# Designing an antibody Fv against (d)CMP kinase

The target is (d)CMP kinase from Francisella tularensis.

Target sequence: FKLLDSGAIYRLAALHCFKNNSSLENEDDVCKTLRNLYISFKIEDDLVKAFLSNQDVTKDILTEQIGMLASKVAAYPTVRAIL

Starting design, numbered sequentially along each chain: VH: EVQLVESGGGLIQPGGSLRLSCVVSGFTVSSYWMSWIRQAPGKGLEWVSVIISKSLTLYADSVKGRFTISRDSSQNTLYLQMNSLRAEDTAVYYCAREPYNPNAWGQGTLVTVSS VL: DIQMTQSPSPLSASVGDRVTITCQASQDISSWLNWYQQKPGKAPKLLIHDADKLQAGVPSRFSGSGSGTDFTFTISSLQPEDIATYYCQQFYDFPQTFGGGTKVEIK

This is the structural model for those sequences.
């Protein structure tokens, strides 16, 4: 996962937590939720597409909502280690 | 088994303060996103605030700077501190666990702001 | 803010009719839309989540469809207990916003 900036990876992790109803309140719960995180990237027509569990979520991770969640998730040291 | 019970509503004059409580059972208040949504009499639904974590709370523009959302895991309770109340804050206030299944709402508590 | 425009409002129909309510978002919200039912004096009840997914315990006469900006909520055969106001809600970005509501009445 070194093709893109780290912001996209954390946005995908945040989206995964969101879809699993995670409050992001404590680091251990976030890490448990991320155990089944499955992300990938594809380059299509010189554009990078982001996938979560084989679903194209490129637009969905660009919202202000997901950006705020990504900042919270990225603050956890164990999450950074996982990613 | 999931229950949300709001309280603390009542009649208050403009400029006054109230604290709403939402006692939850069947889940831990800190494990989910928790929100306040309000409905003015005869009107539609308006999102007011959400608490995602202790350090991540958001507010509708109409209430920013006046309302504060918080929660206390030891009492399994969500709060809404409402300051500088205005007539347009008159509504039934619902607490809700959002936004996915299992989405759940309380019965609501009426806040009336009138001189 | 993402504005949600809901129509029709109000709506009158007969028992057994197919009822259709539409909701239009001011921007692409993917499928991140819920439908609620609210009976007088009661809290809203979630019926459909993620545009087309039926909440557990909700009768199969309720359905939803759409993605992007245009969404449809359908009651395939209106029953007397379906008299209520119906709201759509987007959760794609903050602030979360609701449609204006559609009051469904039996004529």
């Amino acid at each position: 996962f070194k093709l893109l900036d780290s912001g996209a990876i954390y946005r995908l992790a945040a989206l995964h937590c969101f879809k699993n109803n995670s409050s992001l309140e404590n680091e251990d719960d976030v890490c448990k939720t991320l155990r089944n995180l499955y992300i990938s990237f594809k380059i299509e027509d010189d554009l990078v597409k982001a996938f979560l569990s084989n679903q194209d979520v490129t637009k969905d991770i660009l919202t202000e909502q997901i950006g705020m969640l990504a900042s919270k998730v990225a603050a956890y040291p164990t999450v950074r280690a996982i990613l | 088994e999931v229950q949300l019970v709001e309280s603390g509503g009542g009649l208050i004059q403009p400029g006054g303060s109230l604290r709403l409580s939402c006692v939850v059972s069947g889940f831990t208040v800190s494990s989910y996103w928790m929100s306040w949504i309000r409905q003015a009499p005869g009107k539609g639904l308006e999102w007011v605030s959400v608490i995602i974590s202790k350090s991540l709370t958001l507010y509708a523009d109409s209430v920013k700077g006046r309302f504060t959302i918080s929660r206390d895991s030891s009492q399994n309770t969500l709060y809404l501190q409402m300051n500088s109340l205005r007539a347009e804050d008159t509504a039934v206030y619902y607490c809700a666990r959002e936004p996915y299944n299992p989405n759940a709402w309380g019965q609501g508590t009426l806040v009336t702001v009138s001189s | 803010d993402i504005q949600m425009t809901q129509s029709p409002s109000p709506l009158s129909a007969s028992v057994g009719d197919r009822v259709t309510i539409t909701c239009q978002a001011s921007q692409d919200i993917s499928s991140w839309l819920n439908w609620y039912q609210q009976k007088p004096g009661k809290a809203p009840k979630l019926l459909i989540h993620d545009a087309d997914k039926l909440q557990a315990g909700v009768p199969s006469r309720f359905s939803g469809s759409g993605s992007g900006t245009d969404f449809t909520f359908t009651i395939s055969s209106l029953q007397p207990e379906d008299i209520a106001t119906y709201y759509c809600q987007q959760f794609y970005d903050f602030p979360q916003t609701f449609g204006g509501g559609t009051k469904v009445e039996i004529k």

All structures and effects on binding described here are computed predictions, not measurements.

## The heavy-chain loops and CDR-L1

Trial 1. Heavy-chain Ser53, in CDR-H2, packs against the target's Glu25. How would you describe the impact of Ser53→Arg on binding?

Result: Strongly negative, most likely. The variant cannot be placed on the target with confidence. Arginine might seem a natural partner for glutamate, but heavy-chain Arg71 already pairs with Glu25, and a second long, positive side chain may crowd the site.

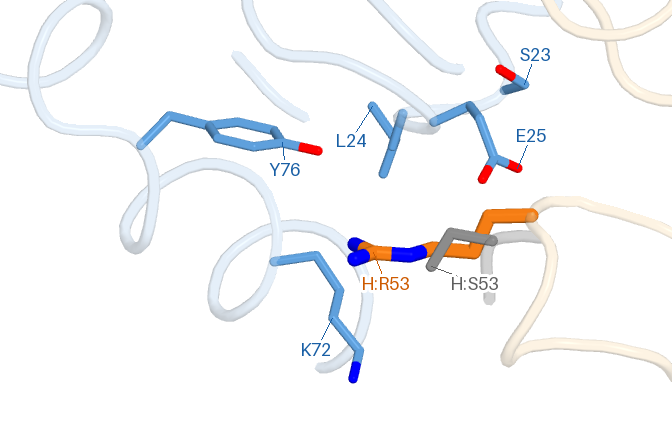
Heavy-chain Ser53→Arg near target Leu24, Glu25 and Lys72, with the old side chain gray, the new one orange and target residues blue. The close-ups each come from a single predicted structure, whose polar contacts are dashed; the discussion ignores those that don't recur across predictions.

Trial 2. Heavy-chain Pro99, in CDR-H3, rests on the target's Phe18. Does the Pro99→Gly variant bind more tightly than the running best, still the starting design?

Result: No, it is predicted to bind less tightly. Glycine only grazes the target's Asn21. Heavy-chain Tyr100 stops packing on target Lys19, and heavy-chain Asn101 loses its backbone hydrogen bond to Asn21. Removing the side chain probably uncovers Phe18 and loosens the loop.

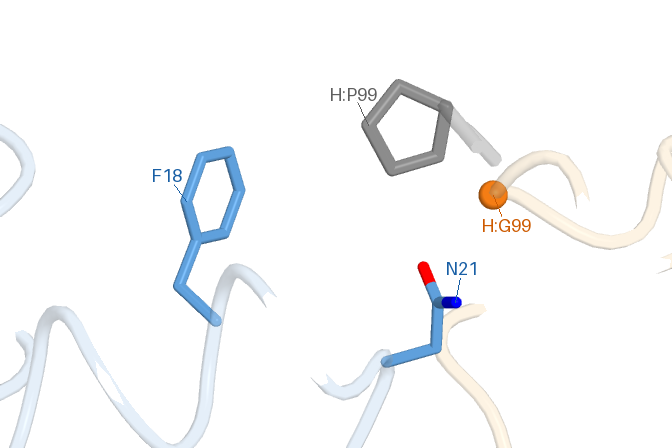
Heavy-chain Pro99→Gly beside target Phe18 and Asn21.

Trial 3. Heavy-chain Leu56, in CDR-H2, just brushes the target's Met68 and Leu69. Is the Leu56→Lys variant a stronger binder?

Result: No, it is predicted to be far weaker, and no reliable binding arrangement emerges. A positive charge may be unwelcome beside this hydrophobic patch, with the target's Lys72 also nearby.

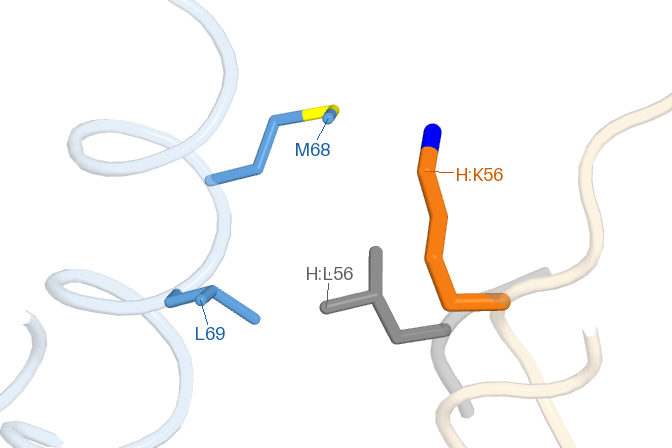
Heavy-chain Leu56→Lys beside target Met68 and Leu69.

Trial 4. Light-chain Trp32, in CDR-L1, lies against the target's Leu15, Phe18, Lys19 and Asp60. Would you expect light-chain Trp32→Phe, together with heavy-chain Leu56→Arg next to target Met68 and Leu69, to destabilise the complex?

Result: Yes, it is likely much less stable, and its geometry is uncertain. Arginine repeats the charge tried in trial 3, while phenylalanine offers less surface than tryptophan. Either could be responsible.

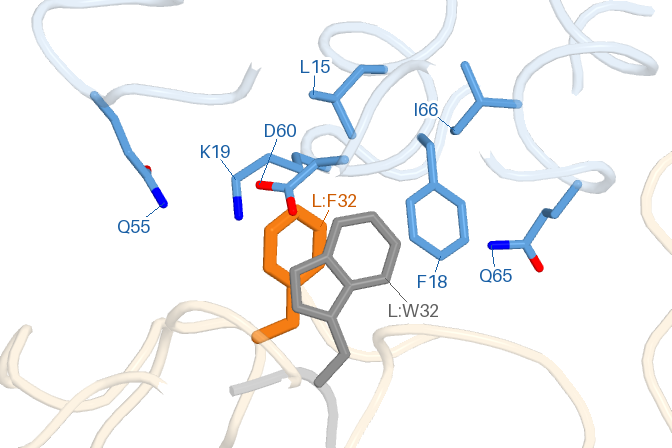
Light-chain Trp32→Phe among target Leu15, Phe18, Lys19 and Asp60.

Trial 5. Heavy-chain Ile52, in CDR-H2, packs against the target's Leu24 and Leu69, while light-chain Ser30, in CDR-L1, skims its Asp60. How would you describe the joint impact of Ile52→Ala and Ser30→Arg?

Result: Very negative for binding, most likely, with no dependable model of the complex. Alanine could leave a gap between the leucines, but the bulky arginine may share the blame.

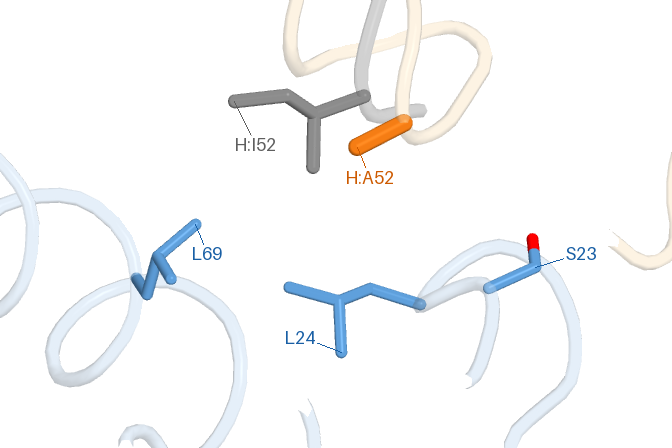
Heavy-chain Ile52→Ala beside target Leu24 and Leu69.

Trial 6. Back in CDR-H3, heavy-chain Pro99 sits against the target's Phe18. Does the Pro99→Lys variant bind more tightly than the running best?

Result: Yes, more tightly in the prediction, and it becomes the running best. Lysine keeps the Phe18 contact, although heavy-chain Tyr100 again stops packing on target Lys19. Unlike glycine, lysine has a long hydrocarbon stem that can cover an aromatic ring, though the contacts do not explain its advantage over proline.

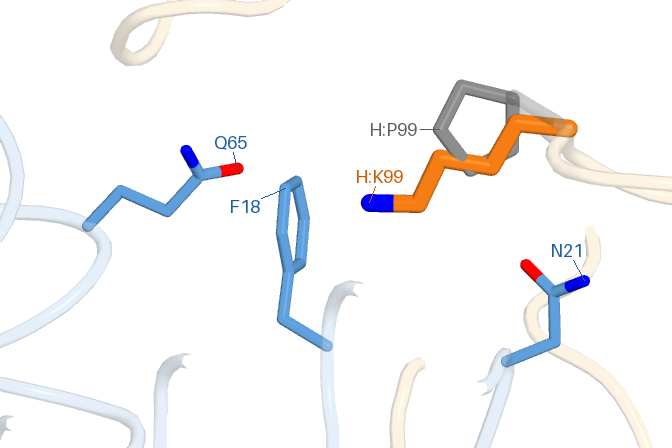
Heavy-chain Pro99→Lys beside target Phe18, Asn21 and Gln65.

Trial 7. With heavy-chain Lys99 in place, heavy-chain Ile52 packs on the target's Leu69. Is the Ile52→Thr variant a stronger binder?

Result: No, it is expected to be much weaker, and its position on the target is unresolved. Threonine branches like isoleucine but is smaller and more polar, so it probably covers the leucine poorly.

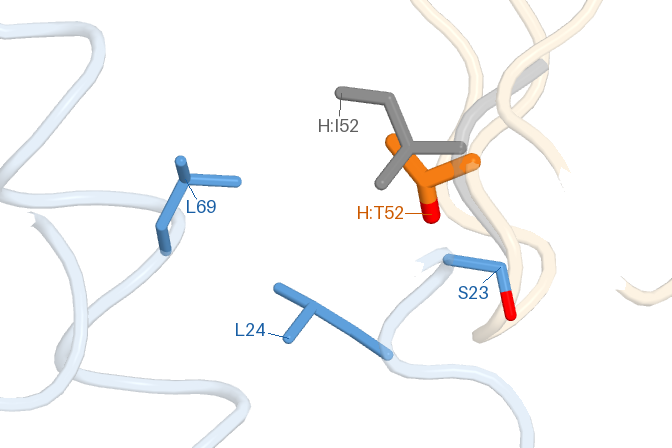
Heavy-chain Ile52→Thr, laid onto the earlier design's pose, near target Leu24 and Leu69.

## CDR-L3 and CDR-H1

Trial 8. Light-chain Tyr92, in CDR-L3, packs on the target's Asp60 and Thr63. It hydrogen-bonds to Asp60 and the Lys59 backbone, and through its own backbone to Gln65. Would you expect Tyr92→Phe to destabilise the complex?

Result: Yes, the complex is likely destabilised. Phenylalanine retains the Thr63 and Gln65 contacts but loses those with Lys59 and Asp60. Light-chain Ser30 and Trp32 pick up hydrogen bonds to Asp60, which apparently cannot make up for the missing hydroxyl.

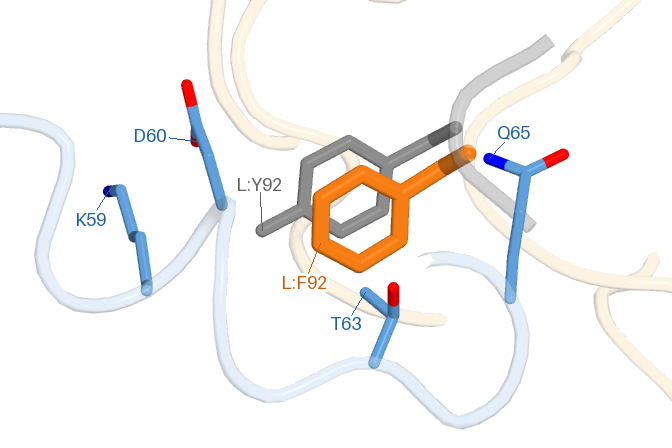
Light-chain Tyr92→Phe among target Lys59, Asp60, Thr63 and Gln65.

Trial 9. Heavy-chain Tyr32, in CDR-H1, only grazes the target's Ser23, and light-chain Gln96, in CDR-L3, makes no consistent target contact. How would you describe the joint impact of Tyr32→Ala and Gln96→Phe on binding?

Result: Positive, most likely, and both mutations join Lys99 in the running best. Ala32 still grazes Ser23, while Phe96 now packs against the target's Gln65. The added aromatic surface is a plausible reason, but neither mutation is tested alone.

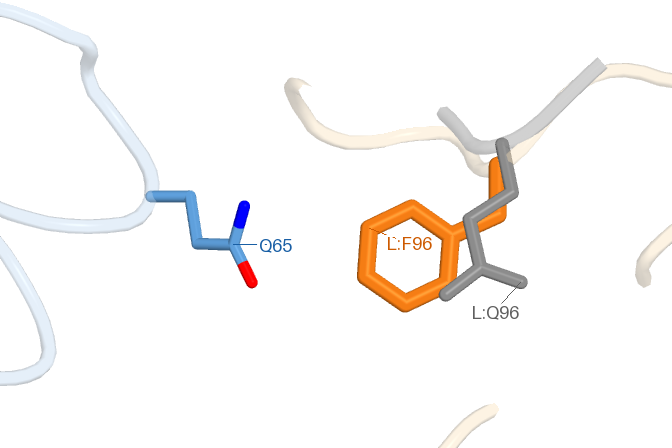
Light-chain Gln96→Phe beside target Gln65.

## The heavy chain around target Ser23, and light-chain position 91

Trial 10. Heavy-chain Ile52 now touches both Leu24 and Leu69 of the target. Does the Ile52→Tyr variant bind more tightly than the running best?

Result: No, about as tightly in the prediction, so isoleucine stays. Tyrosine packs on Leu69 and hydrogen-bonds to the target's Gln65. Heavy-chain Ser53 and Leu56 gain packing on Leu24 and Leu69 respectively, but heavy-chain Trp33 loses Leu69 and Lys99 loses target Phe18. These and other shifts seem to cancel.

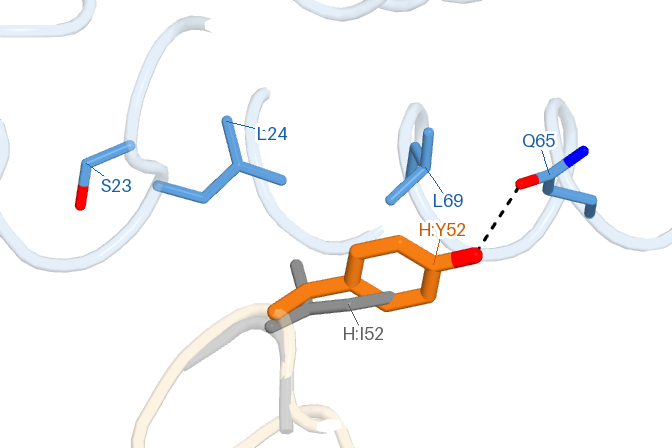
Heavy-chain Ile52→Tyr among target Leu24, Gln65 and Leu69.

Trial 11. In the running best, heavy-chain Ser31 of CDR-H1 makes only glancing contact with the target's Asn21 and Ser23. Is the Ser31→Ala variant a stronger binder?

Result: No, it is predicted to bind about as well and is not kept. Alanine makes the same faint contacts, suggesting that the hydroxyl contributes little.

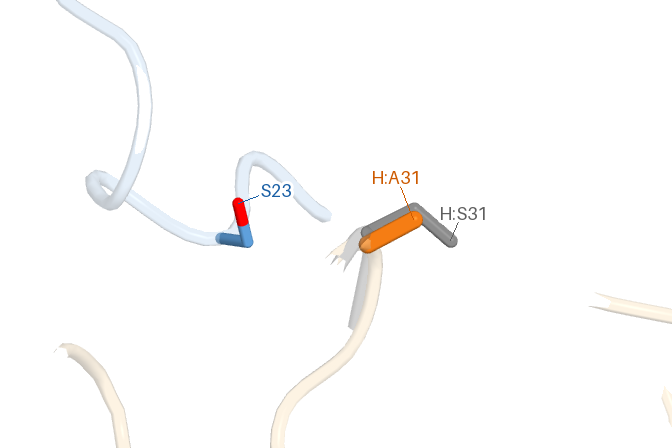
Heavy-chain Ser31→Ala beside target Ser23.

Trial 12. The backbone of heavy-chain Ser30 hydrogen-bonds to the target's Ser23. Light-chain Phe91, in CDR-L3, packs on target Phe18 and makes a backbone hydrogen bond to Gln65. Would you expect Ser30→Gln with Phe91→Ser to destabilise the complex?

Result: Yes, the predicted loss of stability is large. Gln30 loses the hydrogen bond and merely brushes target Ser23 and Glu25. Ser91 keeps its backbone bond but no longer covers Phe18. Losing aromatic packing is a plausible cause, though the two effects cannot be separated.

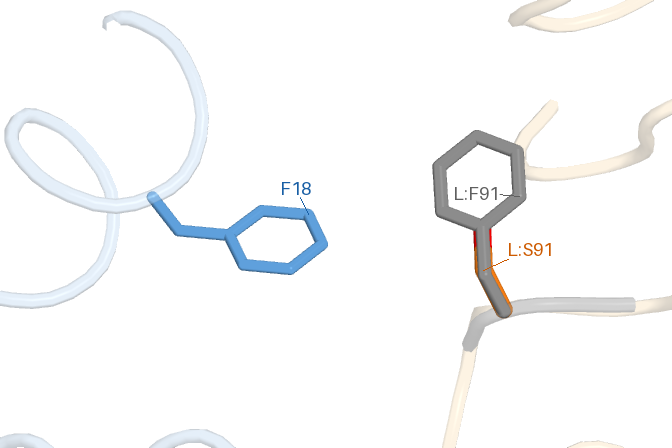
Light-chain Phe91→Ser beside target Phe18.

Trial 13. Heavy-chain Ser31 still skims the target's Asn21 and Ser23. How would you describe the impact of Ser31→Gly on binding?

Result: Negligible, most likely, and serine stays. Glycine grazes only Ser23. Together with the alanine variant, this suggests that the position hardly needs a side chain.

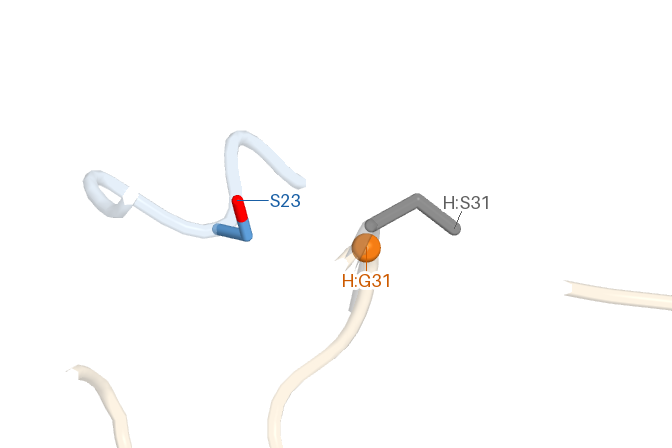
Heavy-chain Ser31→Gly beside target Ser23.

Trial 14. Heavy-chain Ile52 remains packed against the target's Leu24 and Leu69. Does the Ile52→Leu variant bind more tightly than the running best?

Result: No, predicted binding is less tight. Leucine only brushes target Ser23, Leu24, Glu25 and Leu69, and heavy-chain Ser53 loses its packing on Glu25. Shape seems to matter as well as hydrophobicity: isoleucine and tyrosine both pack against Leu69, whereas leucine, the same size as isoleucine, does not.

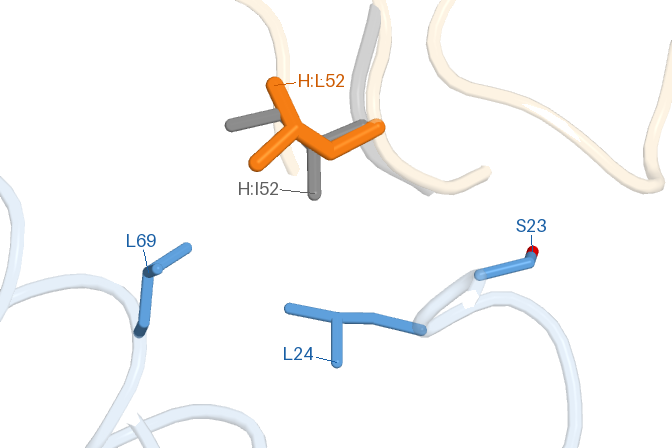
Heavy-chain Ile52→Leu near target Ser23, Leu24 and Leu69.

Trial 15. Heavy-chain Ala32, carried forward from trial 9, lightly touches the target's Ser23. Is the Ala32→His variant a stronger binder?

Result: No, it is modelled as binding about as well, and alanine stays. Histidine makes the same slight contact, so this position probably has little direct role at the interface.

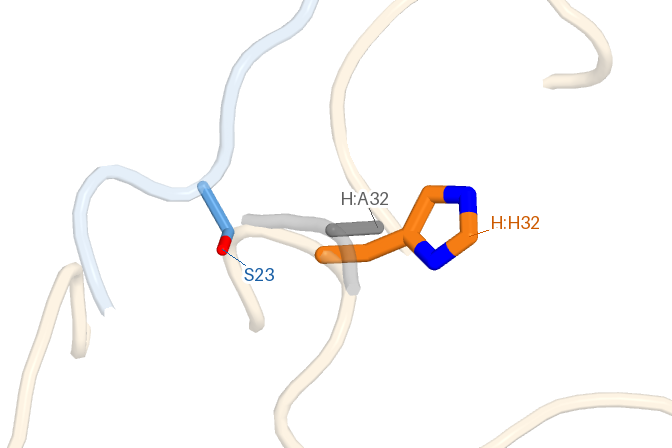
Heavy-chain Ala32→His beside target Ser23.

## The light chain's aspartates

Trial 16. Light-chain Asp93, in CDR-L3, packs on the target's Thr63 and Glu64 and hydrogen-bonds to the backbone of Glu64 and Gln65. It also lies close to Glu64's negative charge. Would you expect Asp93→Ala to destabilise the complex?

Result: Yes, the complex is likely much less stable. Alanine retains only a faint contact with Gln65. Aspartate can accept hydrogen bonds from backbone amides at the start of a helix, and here that grip appears to outweigh the repulsion.

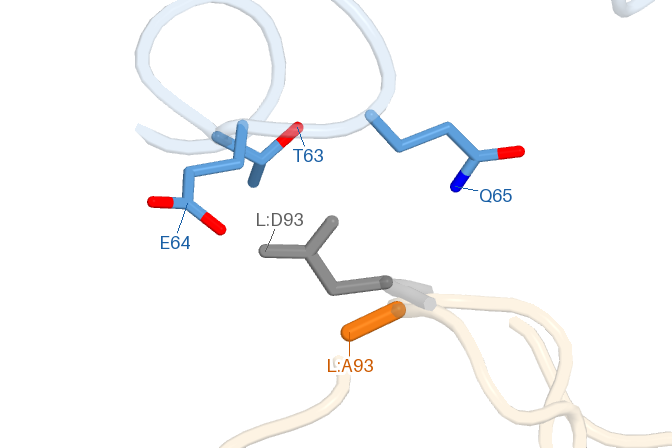
Light-chain Asp93→Ala beside target Thr63, Glu64 and Gln65.

Trial 17. Light-chain Asp28, in CDR-L1, forms a salt bridge with the target's Lys59. How would you describe the impact of Asp28→Thr on binding?

Result: Negligible, most likely, and aspartate stays. Threonine has no lasting target contact, and heavy-chain Ser53 loses its packing on target Glu25. The salt bridge may be worth little because water competes for exposed charges.

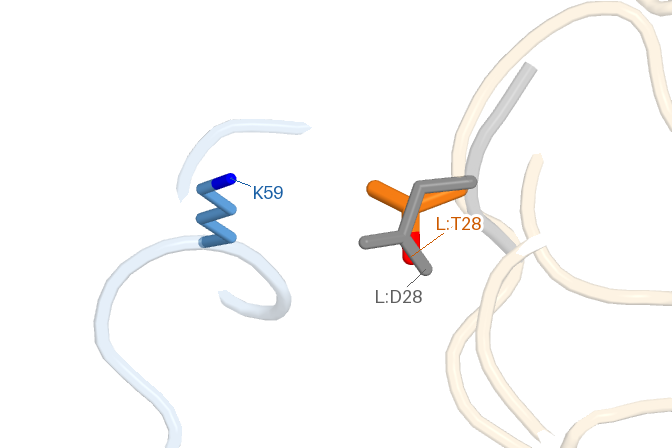
Light-chain Asp28→Thr near target Lys59.

## What this target wants

The overall best design comes from trial 9 and carries heavy-chain Tyr32→Ala and Pro99→Lys with light-chain Gln96→Phe. It is predicted to bind far better than the starting design, although confidence in its modelled interface is only moderate.

Final design: VH: EVQLVESGGGLIQPGGSLRLSCVVSGFTVSSAWMSWIRQAPGKGLEWVSVIISKSLTLYADSVKGRFTISRDSSQNTLYLQMNSLRAEDTAVYYCAREKYNPNAWGQGTLVTVSS VL: DIQMTQSPSPLSASVGDRVTITCQASQDISSWLNWYQQKPGKAPKLLIHDADKLQAGVPSRFSGSGSGTDFTFTISSLQPEDIATYYCQQFYDFPFTFGGGTKVEIK

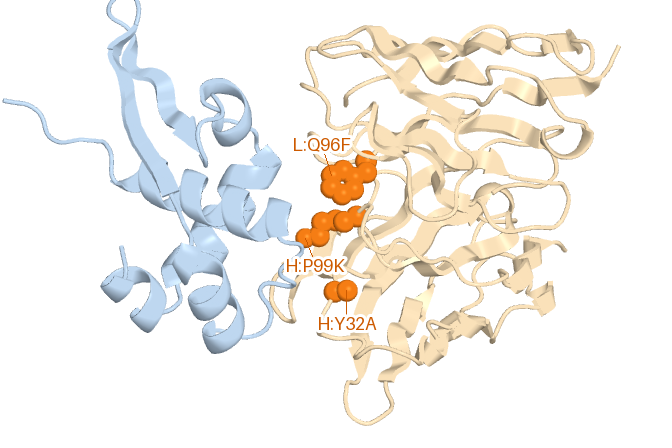
The final complex, with the target pale blue, the binder pale orange and side chains that differ from the start as orange spheres.

The predictions favor covering the target's Phe18 with large side chains: heavy-chain Trp33 and Lys99, and light-chain Trp32 and Phe91. In the final model, Lys99 also hydrogen-bonds to the Phe18 backbone. Target Leu24 and Leu69 call for a close hydrophobic fit at heavy-chain position 52, where isoleucine and tyrosine do comparably well.

Along target Asp60 to Gln65, the predictions favor precise hydrogen bonding from light-chain Tyr92 and Asp93. Light-chain Phe94 and Phe96 add aromatic packing on Gln65. Heavy-chain positions 31 and 32 and light-chain position 28 tolerate the mutations tried on the running best.

The predictions argue against arginine at heavy-chain 53, positive charge at 56, glycine at 99, and threonine or leucine at 52. They also disfavor removing the polar groups of light-chain Tyr92 and Asp93. Shrinking light-chain Trp32 or Phe91 looks risky too, though that evidence comes only from paired mutations.